# Reading an antibody interface on a DUF4625 protein

The surface this binder covers is made mostly of β-strands, edged by loops, and it mixes hydrophobic side chains with charged ones. It belongs to a DUF4625 domain-containing protein from an Ignavibacteriota bacterium. The binder is an antibody Fv, numbered sequentially along each chain. All structures and changes in binding here are predictions, not measurements.

Target sequence: MKFVNFLLLFTFLLVTSCSNKPEPNLELFSPEAFAFDVGDYWEVNAEVYAKGFDYKESGDTVISKLVYWIDLVSPKGDTLKSIFDDSIEEYSNKVIPEMSLEAQLEIDTSYVKGNYKFIFNVKDDISKQKKSITAKFELE

Starting design: VH: QVQLQESGPGLVKPSETLSLTCSVSGASNIYSPSIWIRQPAGKGLEWIGRFENEDSIDYNPSLRSRVTMSVDTSKNQFSLKLTSVTAADTAVYYCARGKGYRVGHYTIAYWGQGTLVTVSS VL: DIQMTQSPATLSASVGDRVSITCRASQSISSFLAWYQQKPGKAPKLLIYKASTLQSGVPSRFSGSGSGSEFTLTISSLQPDDFAIYYCQQDYSVPLTFGQGTKVEIK

Each variant adds one mutation to the best design so far and is compared with it.

## 1. Heavy-chain G104→V

Q: What is the expected binding outcome of heavy-chain G104→V, in CDR-H3?

A: Binding is likely much impaired. The glycine has no lasting contact with the target, yet with valine the antibody cannot be placed reliably. Lost contacts do not explain this. Glycine allows backbone shapes that other residues resist, and the loop may need that freedom. G104 stays.

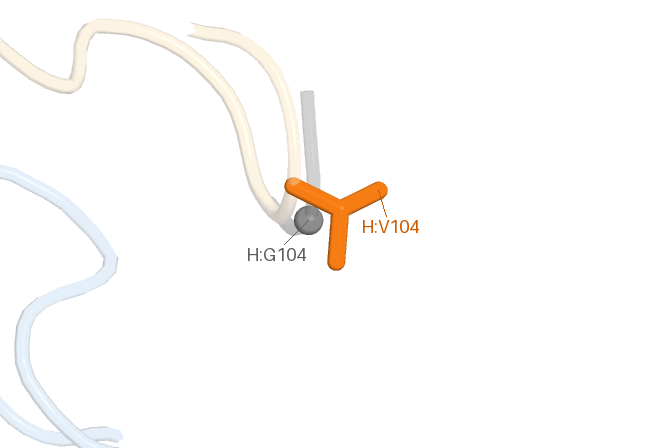
Heavy-chain G104→V, with the old side chain in gray and the new in orange; target residues, blue in these close-ups, are too distant to be drawn here. In every panel, a dashed line is a polar contact in that particular model; a bond that most other predictions lack is treated as absent in the text.

## 2. Heavy-chain Y101→H

Q: How does predicted affinity change with heavy-chain Y101→H?

A: It falls. This CDR-H3 tyrosine only grazes the target's L105 and E106, and the histidine variant has no dependable binding geometry. Such light contact explains little, though the larger ring may help support the loop. We keep Y101.

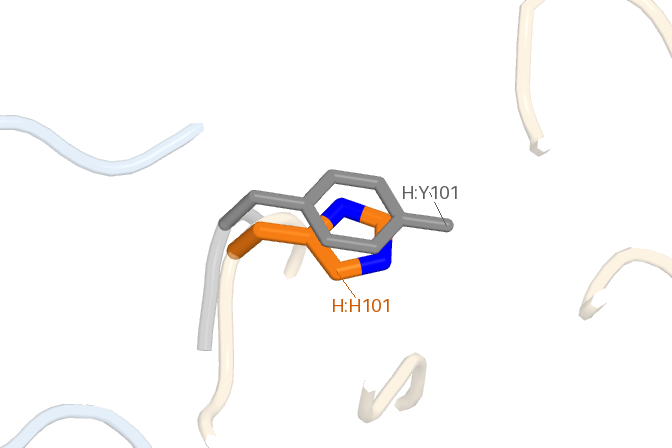
Heavy-chain Y101→H, with no target residue near enough to be drawn.

## 3. Heavy-chain Y31→K

Q: Can you tell how binding shifts, if at all, with heavy-chain Y31→K?

A: Predicted binding shifts downward. The tyrosine, in CDR-H1, brushes the target's S82; with lysine, the antibody's placement becomes uncertain. The target's V67 and W69 lie nearby and plausibly suit an aromatic ring better than a flexible, charged side chain. Y31 stays.

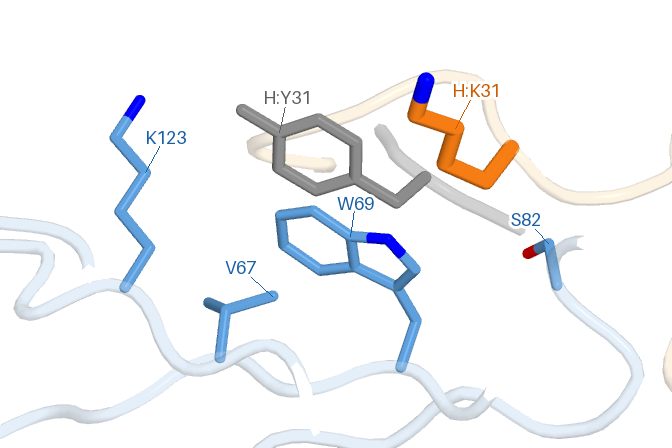
Heavy-chain Y31→K beside target V67, W69, S82 and K123.

## 4. Heavy-chain V103→A

Q: Is heavy-chain V103→A predicted to be beneficial, detrimental or neutral?

A: Detrimental. This CDR-H3 valine rests against the target's L72 and Y111, while its backbone hydrogen-bonds to the backbone of target E106. The alanine variant yields no convincing complex. Removing two methyl groups probably leaves a hydrophobic hollow underfilled, so we retain valine.

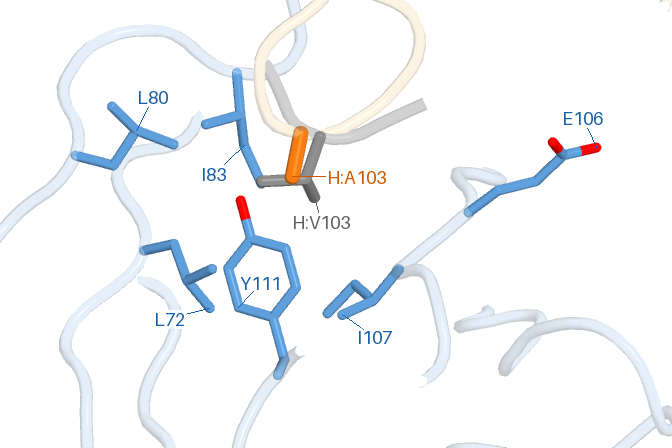
Heavy-chain V103→A among target L72, L80, I83, E106, I107 and Y111.

## 5. Heavy-chain V103→Y

Q: Does heavy-chain V103→Y improve predicted binding?

A: No, it makes it much worse. Where valine fits against target L72 and Y111, tyrosine gives no trustworthy arrangement. Its ring is probably too large for the space, and crowding could also pull apart the backbone bond to target E106. Taken with alanine, this suggests a narrow tolerance for size. V103 stays.

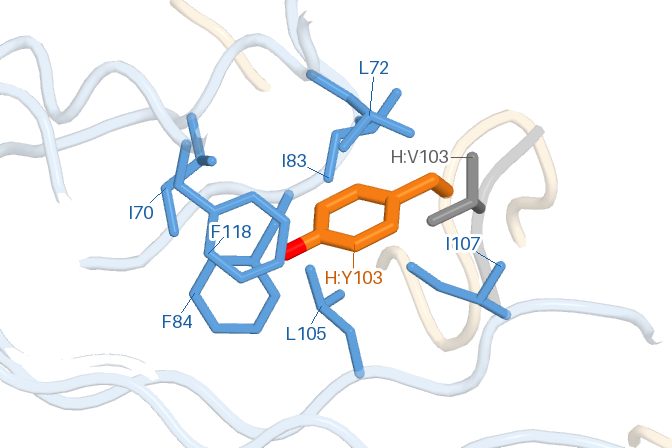
Heavy-chain V103→Y, laid onto the earlier design's pose, with target I70, L72, I83, F84, L105, I107 and F118.

## 6. Heavy-chain G100→A

Q: What should we expect for binding from heavy-chain G100→A?

A: Binding is likely improved. The CDR-H3 glycine lightly touches target I83 and F84, and alanine extends that touch to L105. Next door, heavy-chain K99 gains a hydrogen bond to the backbone of target D85. The methyl group may both fill a small hydrophobic gap and steady the loop. A100 is carried forward.

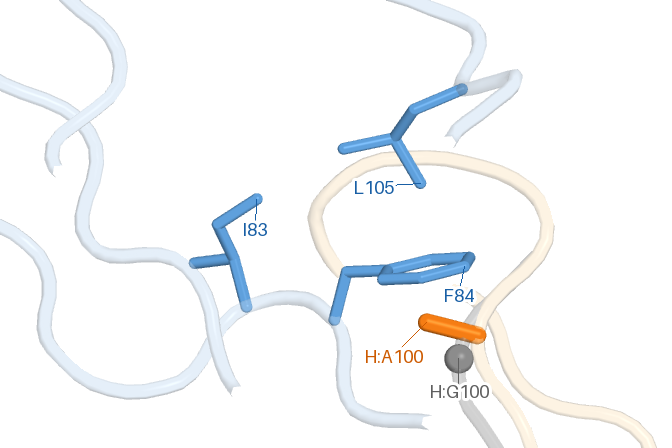
Heavy-chain G100→A beside target I83, F84 and L105.

## 7. Heavy-chain V103→Q

Q: What happens to predicted affinity with heavy-chain V103→Q?

A: It falls sharply. In the best design so far, valine nestles among target L72, L105, I107 and Y111 and keeps its backbone bond to E106. With glutamine, no binding mode is clear. A longer, polar side chain would probably give up water here without finding good hydrogen-bond partners. Valine remains.

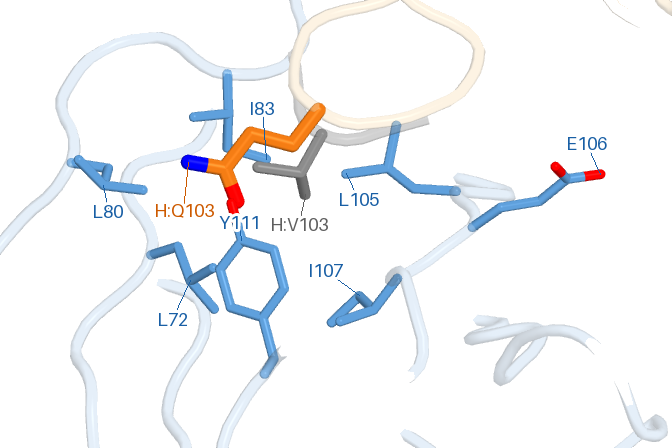
Heavy-chain V103→Q, laid onto the earlier design's pose, with target L72, L80, I83, L105, E106, I107 and Y111.

## 8. Light-chain K50→H

Q: Which way, if any, does binding move with light-chain K50→H?

A: It moves far downward in the prediction. This CDR-L2 lysine forms a salt bridge with target E106, and the histidine variant cannot be positioned with confidence. Histidine is shorter and mostly uncharged at neutral pH, so it likely lacks both the reach and the charge for that pairing. We keep K50.

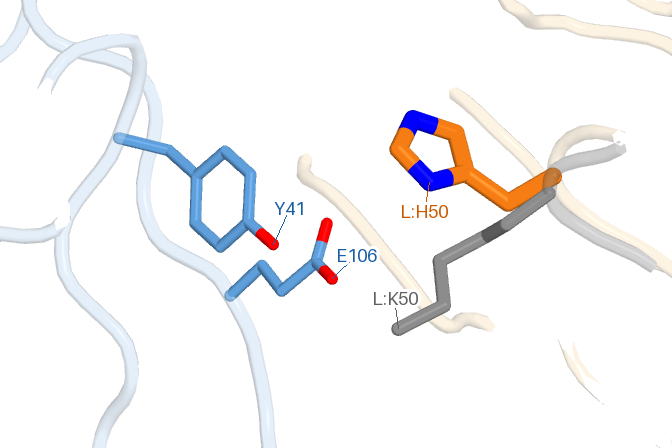
Light-chain K50→H, laid onto the earlier design's pose, with target Y41 and E106.

## 9. Heavy-chain K99→L

Q: Which label fits heavy-chain K99→L: beneficial, detrimental or neutral?

A: Strongly detrimental to predicted binding. The CDR-H3 lysine hydrogen-bonds to the backbone of target D85 and makes a salt bridge with D86. With leucine, the modelled complex is unreliable. A hydrocarbon side chain has no charge or hydrogen-bonding group to offer this acidic stretch, which probably accounts for the loss. K99 stays.

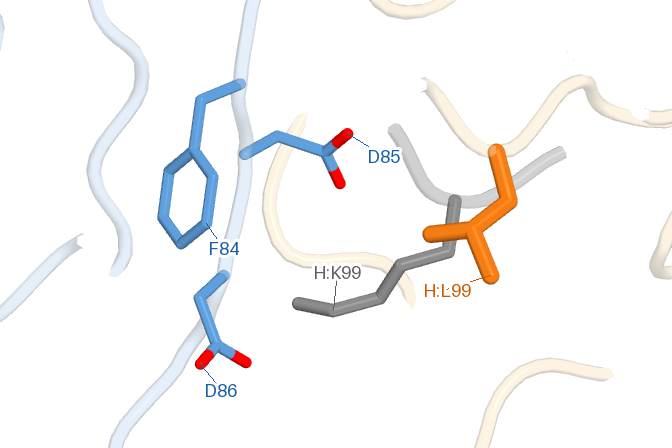
Heavy-chain K99→L beside target F84, D85 and D86.

## 10. Heavy-chain R102→D

Q: Is heavy-chain R102→D expected to improve binding?

A: No, predicted binding is far worse. This CDR-H3 arginine lies against target Y41 and E106 and forms a salt bridge with the latter. Aspartate leaves the antibody without a well-defined position. It shortens the side chain and reverses the charge, presumably turning attraction to E106 into repulsion. R102 stays.

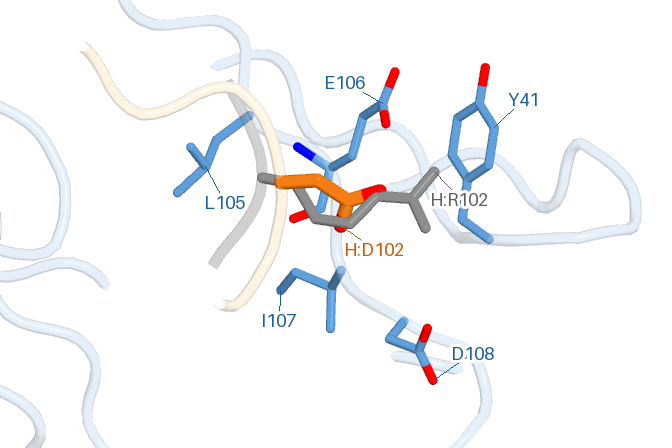
Heavy-chain R102→D, laid onto the earlier design's pose, with target Y41, L105, E106, I107 and D108.

## 11. Heavy-chain G26→S

Q: How is heavy-chain G26→S expected to bind relative to the best design so far?

A: Likely better. The CDR-H1 glycine has no persistent target contact, whereas serine hydrogen-bonds to target K65. A small polar residue suits this charged neighbourhood, and the new bond may explain the gain, though serine could also help by settling the backbone. S26 joins A100.

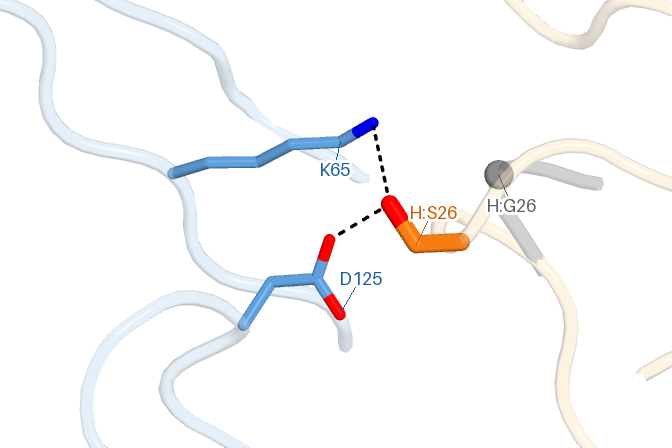
Heavy-chain G26→S beside target K65 and D125.

## 12. Heavy-chain G104→N

Q: What change in predicted affinity follows heavy-chain G104→N?

A: It falls. Asparagine makes a hydrogen bond to target Y111 that glycine lacks, so the contacts alone would suggest the opposite. As with valine, the cost may lie in fitting a side chain into this part of CDR-H3. An added bond need not repay that cost. G104 stays.

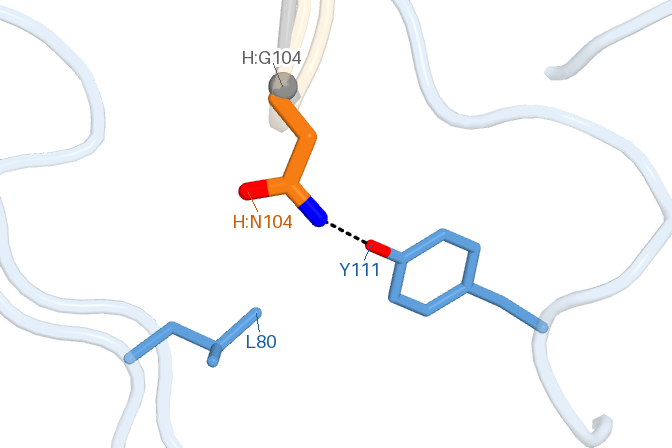
Heavy-chain G104→N beside target L80 and Y111.

## 13. Light-chain F32→L

Q: Could you say whether binding shifts with light-chain F32→L?

A: Predicted binding shifts upward. Neither residue at this CDR-L1 position holds a contact with the target, and heavy-chain R102 even loses its packing against target Y41. The contacts do not account for the gain; an indirect effect on how the loops sit together is possible. L32 is carried forward.

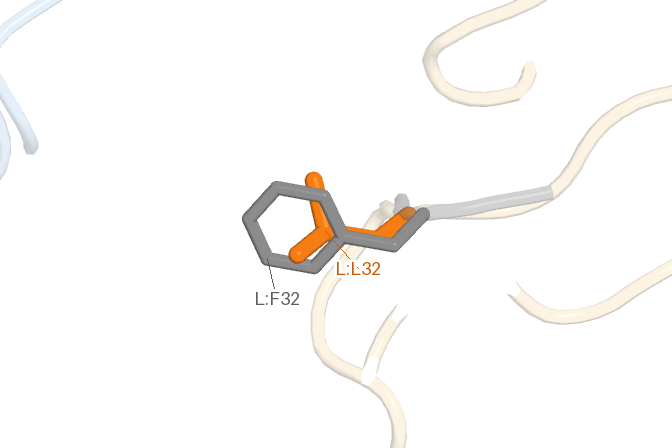
Light-chain F32→L, with no target residue close enough to be drawn.

## 14. Heavy-chain A100→Y

Q: Would you label heavy-chain A100→Y beneficial, detrimental or neutral?

A: Highly detrimental, by prediction. Alanine now rests on target F84; tyrosine lies against I83 instead, and the antibody shifts. Heavy-chain K99 loses its salt bridge to target D86, and heavy-chain Y101 loses a backbone hydrogen bond with target E106. The site seems to have room for a methyl group but not a ring. A100 stays.

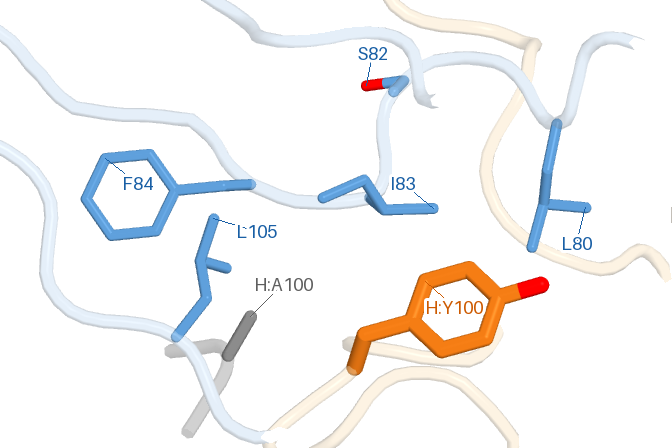
Heavy-chain A100→Y among target L80, S82, I83, F84 and L105.

## The resulting design

The best design overall combines heavy-chain G100→A and G26→S with light-chain F32→L. It is predicted to bind far better than the start, with a confidently modelled interface.

Final design: VH: QVQLQESGPGLVKPSETLSLTCSVSSASNIYSPSIWIRQPAGKGLEWIGRFENEDSIDYNPSLRSRVTMSVDTSKNQFSLKLTSVTAADTAVYYCARGKAYRVGHYTIAYWGQGTLVTVSS VL: DIQMTQSPATLSASVGDRVSITCRASQSISSLLAWYQQKPGKAPKLLIYKASTLQSGVPSRFSGSGSGSEFTLTISSLQPDDFAIYYCQQDYSVPLTFGQGTKVEIK

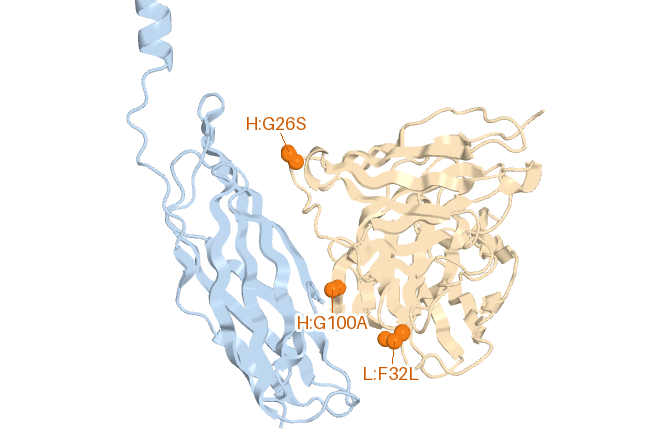
The final complex, with the target pale blue, the binder pale orange and the side chains that differ from the start as orange spheres.

## What this target wants

The predictions favor an interface centred on CDR-H3. Heavy-chain 103 wants a compact hydrophobic side chain, with valine fitting among target L72, I83, L105, I107 and Y111. Heavy-chain 100 wants a small one, alanine, against target F84. The backbones of heavy-chain Y101 and V103 pair with that of target E106.

Around this core, they favor long, positive side chains: heavy-chain K99 for target D86, and heavy-chain R102 and light-chain K50 for target E106.

CDR-H1 extends the interface. The backbone of heavy-chain S26 bonds to target K65, and heavy-chain Y31 lies on target V67 and W69. Heavy-chain A27, N29 and S32 add hydrogen bonds to target S87, Y68 and D85 respectively, though no variant tests them. Less directly, the predictions prefer tyrosine at heavy-chain 101, glycine at heavy-chain 104 and leucine at light-chain 32.

They argue against bulky rings at heavy-chain 100 or 103, a smaller or polar residue at 103, and removing or reversing the positive charges that face the target's acids.